Editing a minibinder against tick Spatzle

The target is the putative Spatzle alternatively spliced isoform 11.27 from Ixodoidea, possibly just one domain of it.

Target sequence: MRLRGSAFRSYFQDVDREELLTDDLPPAASPSEQRVRVPFGGDVAEAQVCDVRVEVRYPRFGLDKDGAMKLIVNDGGEYRQPVRIEVCRNEGGTCDRIHDMLPAGHSTRCATKYVNRVLVALSTEDNRVEPMPTRFSFPAACVCFVRTYYYPGKL

Starting binder: NPEYFDEAPEGFDFLENPEGIYYLLKDLMEALQGKDVLKEPLTEEEKKEFLRLAEKRGFPPEEAEKLYEFLEKYFFKQ

Every structure and every change in binding here is computed rather than measured.

1. Problem: Claim: the P2N+Y23K binder improves on the current lead, our starting design. Agree or disagree? Solution: Disagree; it is predicted to bind far worse. The binder's loop residue Pro2 packs on target Leu63, and its first-helix Tyr23 hydrogen-bonds to the backbone of target Gly5. With both rings replaced, no reliable pose emerges, and either edit could be responsible. The lead stays until a variant beats it.

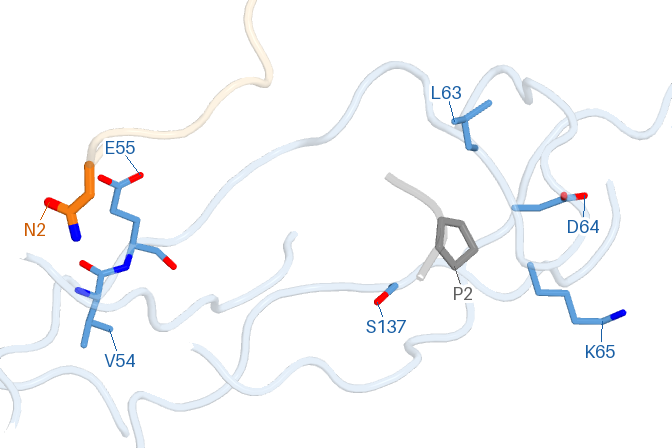
P2N near target Leu63, overlaid on the earlier pose, with the old side chain gray, the new one orange and target residues blue. Only one of the repeated predictions is pictured each time, with dashes for its possible hydrogen bonds; the discussion ignores those that don't recur across predictions.

2. Problem: We are choosing designs to keep, so should Y4L+P18Q bind worse than the current lead? Solution: Yes, far worse in the prediction. Tyr4, on the binder's strand, rests against target Phe138, while first-helix Pro18 meets target Phe8, Val73 and Asp75. The variant cannot be placed confidently. Losing either ring may spoil a close fit.

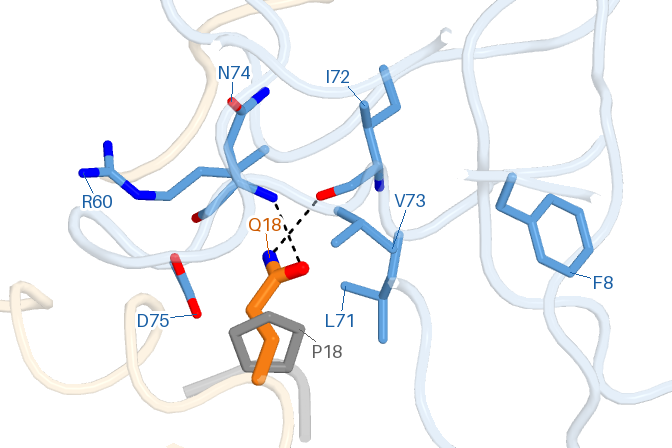
P18Q near target Phe8, Val73 and Asp75.

3. Problem: Is E16L+D36I worth synthesizing for tighter binding? Solution: No, it is expected to bind worse. Both edits remove a charge from a binder loop. Leu16 touches target Arg60 but cannot form Glu16's salt bridge, and Ile36 loses Asp36's contact with target Asn127. The first helix also trades contacts at target Ala7 and Phe8 for new ones at Met1.

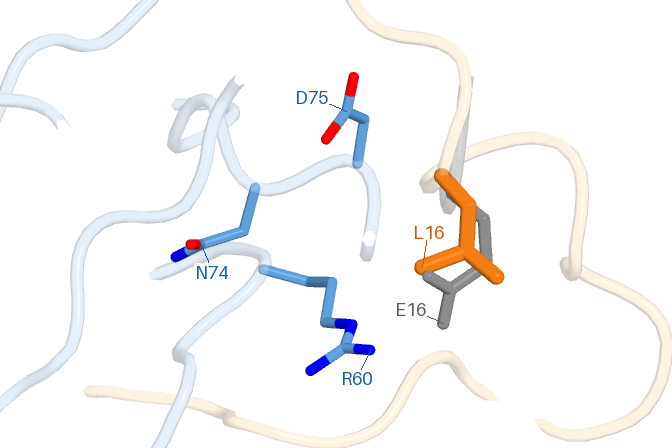
E16L near target Arg60.

4. Problem: Will the target be bound less tightly after P2R+E16Q? Solution: Yes, less tightly, by prediction. Arg2 gives up Pro2's contact with target Leu63, and neutral Gln16 merely leans on target Arg60. Losing that salt bridge again suggests the charge matters, although neither trial isolates it.

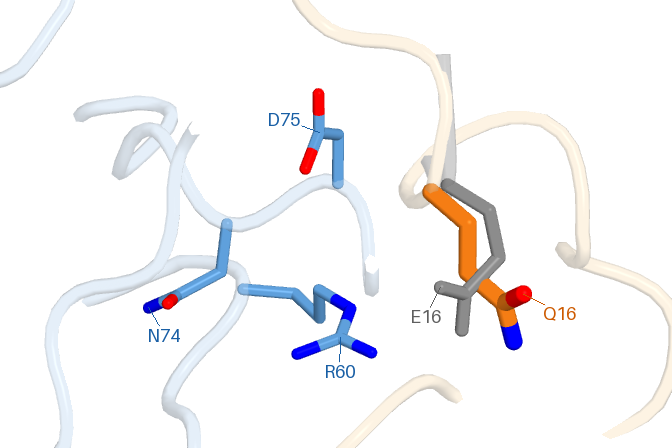
E16Q near target Arg60.

5. Problem: Claim: F5L+I21V binds better than the current lead. Agree or disagree? Solution: Disagree; predicted binding is about equal. On the binder's strand, Leu5 keeps Phe5's packing on target Phe61 and backbone hydrogen bond to target Arg60, adding another to Phe61. First-helix Val21 reaches target Leu71 as Ile21 does, though binder Phe75 loses target Met69. The smaller hydrophobic residues seem adequate but are not adopted.

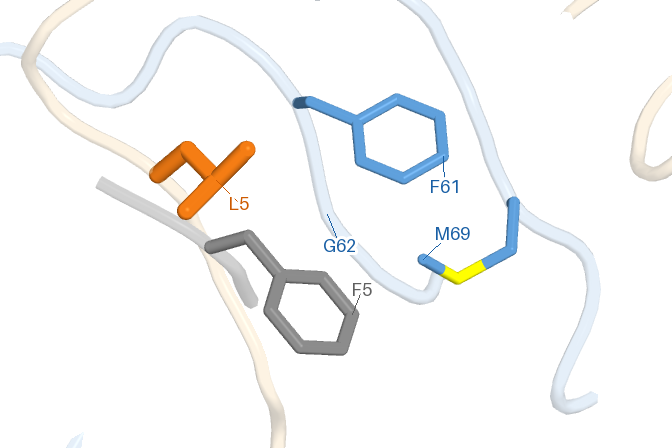
F5L near target Phe61, Gly62 and Met69.

6. Problem: In deciding what to keep, should we expect E3S+Y22W to bind worse than the current lead? Solution: Yes, the computed result is far worse. Loop residue Glu3 only grazes target Gly62, whereas first-helix Tyr22 nestles among target Ala7, Phe8, Leu122 and Val129. Tryptophan may be too bulky there, but with paired edits and no dependable pose, that remains an inference.

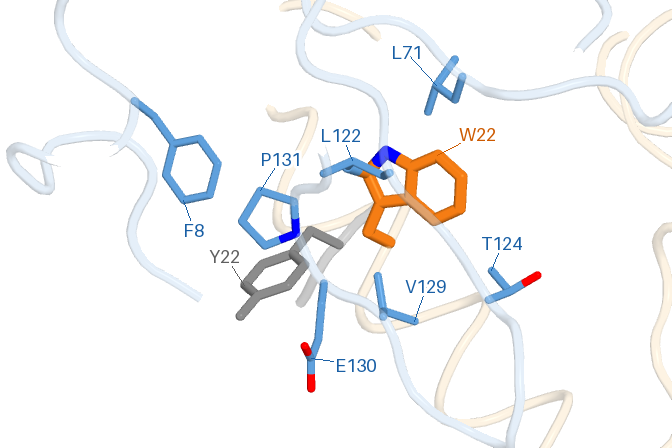
Y22W near target Phe8, Leu122 and Val129.

7. Problem: Would Y23R be worth making if the goal is tighter binding? Solution: No, its predicted binding is far worse. Arginine can donate hydrogen bonds, yet putting it in place of Tyr23, which bonds to target Gly5, leaves no convincing pose. The ring's shape or the hydroxyl's placement may matter.

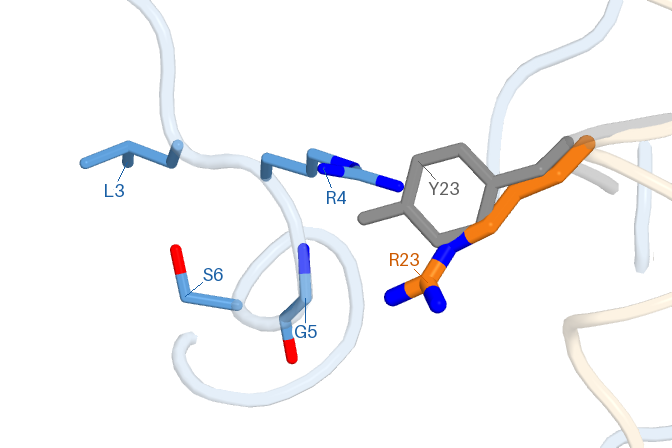
Y23R near target Arg4 and Gly5, overlaid on the earlier pose.

8. Problem: Will E3Q loosen the hold on the target? Solution: No, the modelled hold is about equally tight. Where Glu3 brushes target Gly62, Gln3 makes a backbone hydrogen bond with target Leu63. The negative charge seems dispensable, but the new bond brings no clear gain, so Glu3 stays.

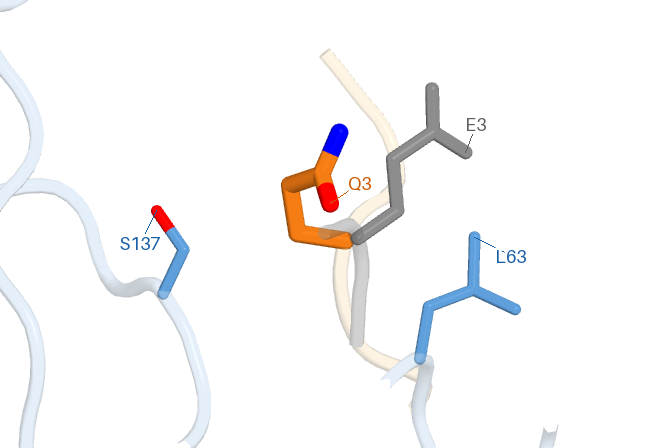
E3Q near target Leu63 and Ser137.

9. Problem: Claim: Y23L is a better binder than the current lead. Agree or disagree? Solution: Disagree; it is computed to bind far worse. Leucine lacks the hydroxyl that Tyr23 offers target Gly5, and no trustworthy pose results. Since uncharged leucine also fares badly, positive charge cannot be the whole explanation at this position.

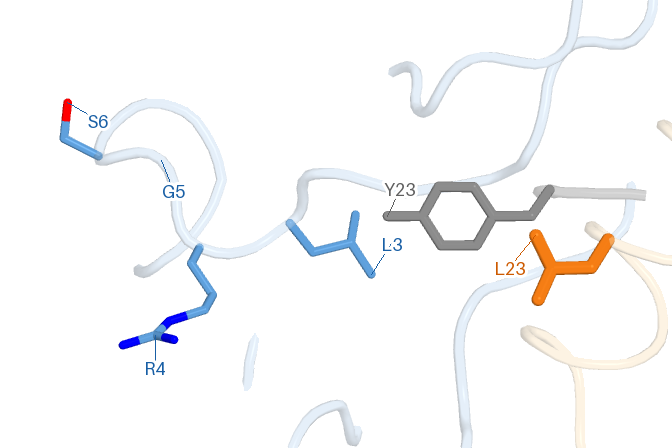
Y23L near target Arg4, Gly5 and Ser6.

10. Problem: As we sort the designs, should M29I bind worse than the current lead? Solution: No, it is predicted to bind better. Met29, in the binder's first helix, lies against the target loop at Asn127, Arg128 and Val129; Ile29 keeps the first two. The contacts do not explain the gain, though a less flexible side chain may help. M29I joins the lead.

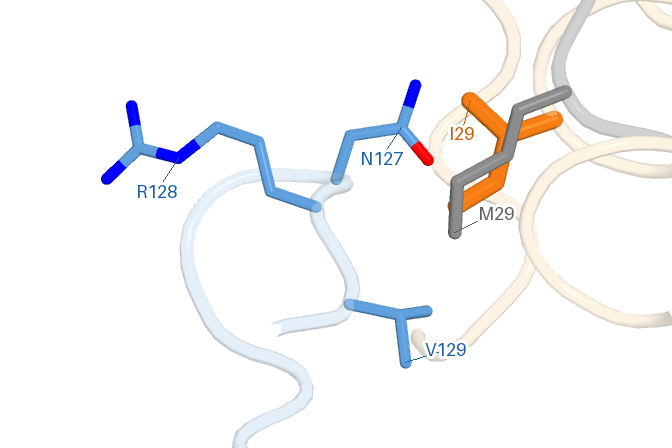
M29I near target Asn127, Arg128 and Val129.

11. Problem: Does R57F+F70L merit synthesis for tighter binding? Solution: No, it is expected to bind far worse. The binder's Arg57, in its second helix, has no lasting target contact, but third-helix Phe70 packs on target Phe61 and Leu71. The variant's placement is uncertain. Leucine may underfill that hydrophobic patch, or Phe57 may disturb the binder itself.

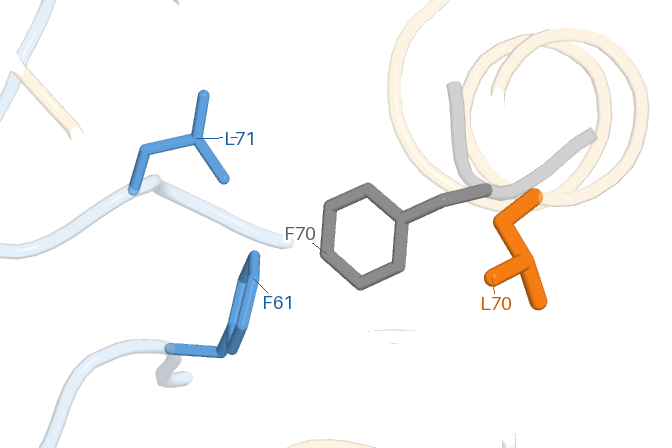
F70L near target Phe61 and Leu71.

12. Problem: Will the target be held less tightly after F5W+E16D? Solution: No, more tightly, according to the prediction. Asp16 preserves the salt bridge to target Arg60 with a shorter side chain. Trp5 only skims target Pro59 and Phe61, without Phe5's backbone bond, and binder Asp6 loses its salt bridge to target Arg57. These contacts leave the gain unexplained, and both edits enter the lead together.

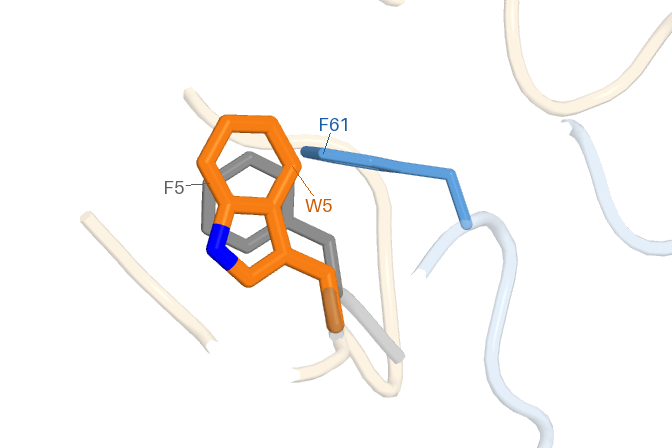
F5W near target Phe61.

13. Problem: Claim: Y23R+L38Y outperforms the current lead. Agree or disagree? Solution: Disagree; predicted binding is far worse. In a binder loop, Tyr38 extends Leu38's contact with target Thr124 to Asn127 and Val129. But Arg23 loses Tyr23's light touch on target Gly5 and Ala7, the pose shifts, and the first helix sheds contacts with target Ala7 and Phe8. Given trial 7, Y23R is the likelier cause.

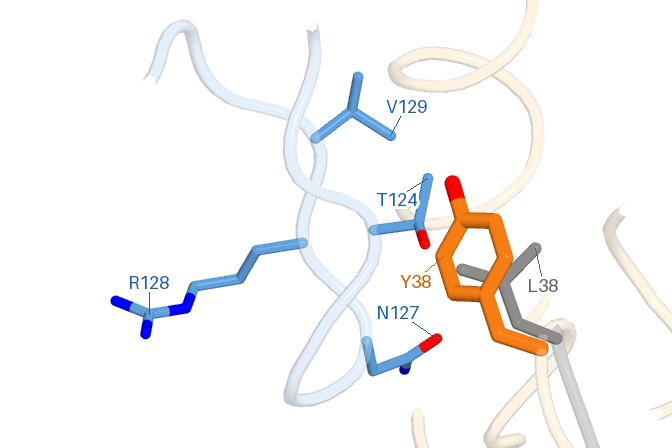
L38Y near target Thr124, Asn127 and Val129.

14. Problem: When picking designs to keep, should we expect Y23D to bind worse than the current lead? Solution: Yes, it is modelled as worse. Short Asp23 makes no steady contact where Tyr23 brushes target Gly5 and Ala7. Binder Tyr22 loses target Pro131, although binder Asp6 regains its salt bridge to target Arg57. Tyrosine may help seat the helix even when its own contacts are light.

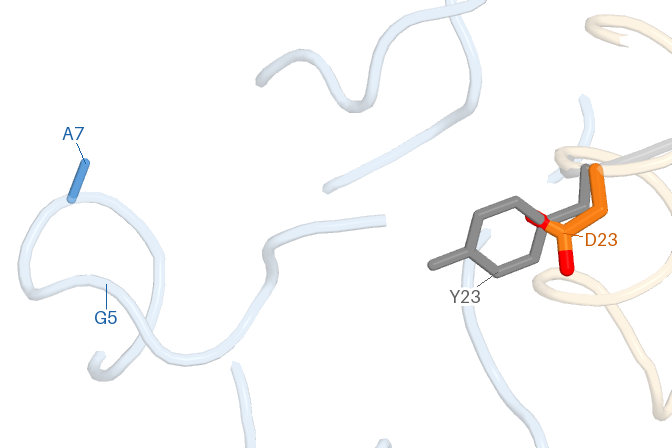
Y23D near target Gly5 and Ala7.

15. Problem: Is E3V+L25K worth synthesizing to tighten binding? Solution: No, it is predicted to bind far worse. Glu3 only just reaches target Leu63 and Tyr114, while first-helix Leu25 packs on target Val129. No credible pose emerges. Lysine plausibly puts a charge where a hydrophobic surface is needed, but this trial cannot separate the edits.

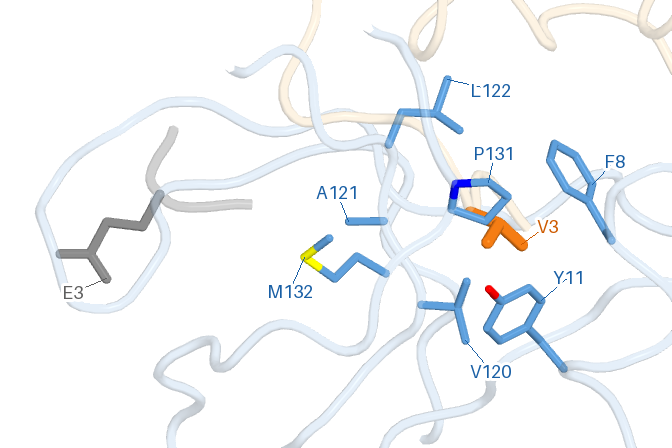
E3V overlaid on the earlier pose, with target Phe8, Tyr11 and Leu122.

16. Problem: Will D6R weaken the grip on the target? Solution: No, the computed grip is about the same. Asp6, on the binder's strand, grazes target Pro59 and Arg60; Arg6 forms backbone bonds with Arg60 and Phe61 and packs on the latter. Binder Tyr74 and Phe75 also gain target Phe61, but contacts with target Leu71, Pro131 and Asn127 are lost elsewhere. The changes may cancel, and Asp6 stays.

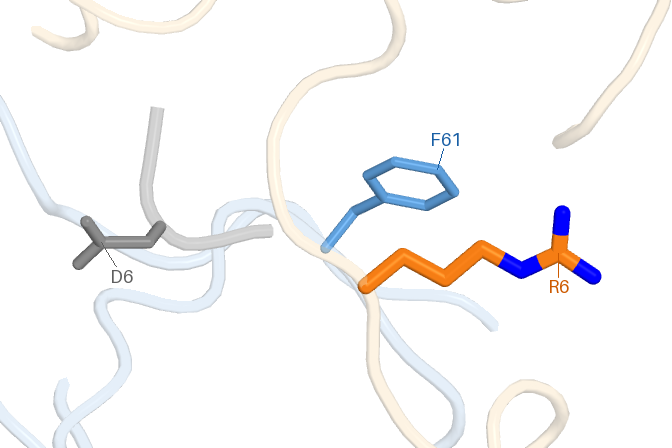
D6R near target Phe61, with the old binder overlaid on the new pose.

17. Problem: Claim: Y4F+L15Y binds better than the current lead. Agree or disagree? Solution: Disagree; it is expected to bind worse. Phe4 packs on target Phe61, which Tyr4 only brushes. In the binder's loop, however, Tyr15 keeps Leu15's contact with target Arg60 but loses Phe61. The larger ring may fit poorly, though the missing hydroxyl at position 4 could also matter.

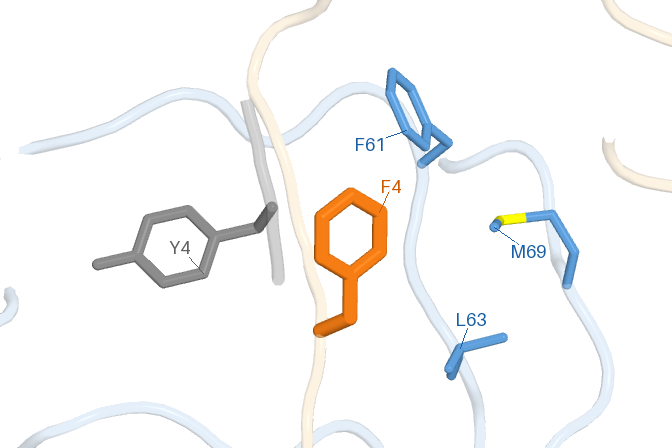
Y4F near target Phe61, Leu63 and Met69, with the old binder overlaid on the new pose.

18. Problem: For our selection, should E3V+L71F bind worse than the current lead? Solution: No, predicted binding is better. Val3 packs on target Tyr114 and Ser137, where Glu3 makes little contact. Third-helix Phe71 reaches target Leu71, which the binder's own Leu71 does not. Binder Lys39 gains a salt bridge to target Glu125, while binder Ile21 loses target Leu71 and Asp36 and Val37 lose target Asn127. Added hydrophobic packing may explain the gain, and both edits are carried forward. Valine's acceptance here points to L25K in trial 15.

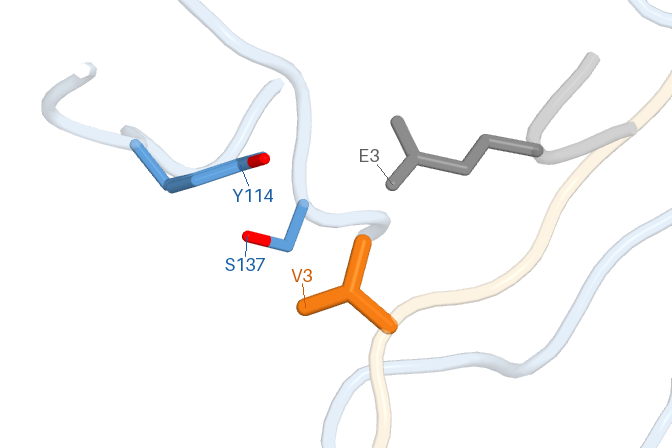
E3V near target Tyr114 and Ser137, with the old binder overlaid on the new pose.

19. Problem: Is Y74A worth making for tighter binding? Solution: No, it is predicted to bind worse. Third-helix Tyr74 spans target Phe61 and Met69; Ala74 reaches only Met69. Binder Val3 and Tyr4 also lose packing, though binder Ile21 and Val37 recover contacts. The ring probably supports the neighboring interface as well as its own.

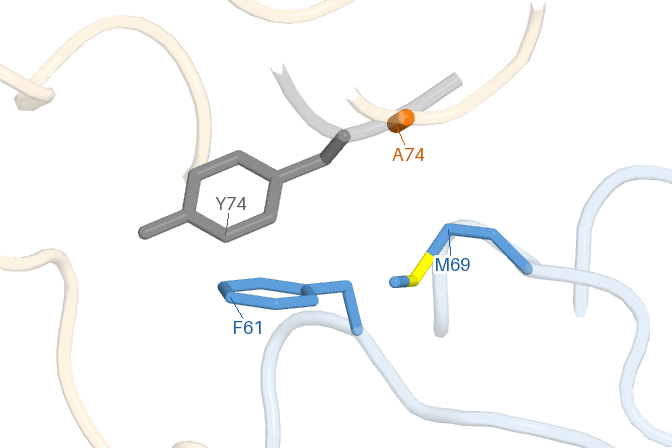
Y74A near target Phe61 and Met69.

The best design comes from trial 18 and carries E3V+F5W+E16D+M29I+L71F. It is predicted to bind far better than the start, with a confidently modelled interface.

Final binder: NPVYWDEAPEGFDFLDNPEGIYYLLKDLIEALQGKDVLKEPLTEEEKKEFLRLAEKRGFPPEEAEKLYEFFEKYFFKQ

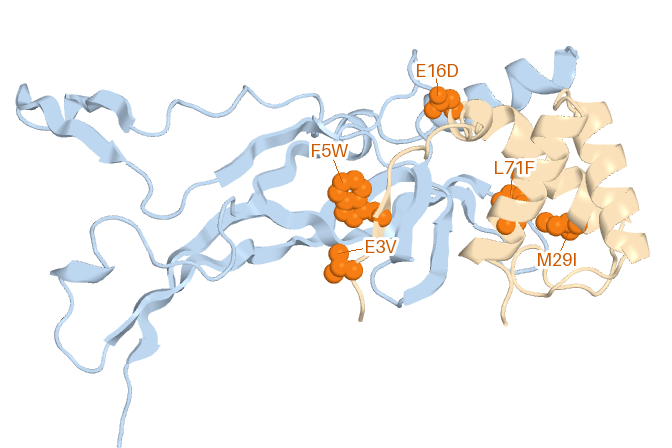
The final complex, with the target pale blue, the binder pale orange and the changed side chains as orange spheres.

The predictions favor covering the target's Phe61, Met69 and Leu71 with large hydrophobic side chains, here the binder's Tyr4, Leu15, Phe70, Phe71, Tyr74 and Phe75. Nearby, the binder's strand pairs with the target backbone at Arg60, Phe61 and Leu63, while binder Val3 meets target Tyr114 and Trp5 settles against target Pro59, Ile85 and Phe138. They also favor an acidic residue at binder position 16, facing target Arg60.

Along the first helix, the favored pattern is Pro18 and Tyr22 against target Phe8, tyrosine at 23 beside target Ala7, and Leu25 and Ile29 against the loop around target Val129. The clearest things to avoid are replacing Tyr23 and stripping the ring from Tyr74. Paired edits also caution, less firmly, against neutralizing position 16, enlarging Leu15 or Tyr22, charging position 25 and shrinking Phe70.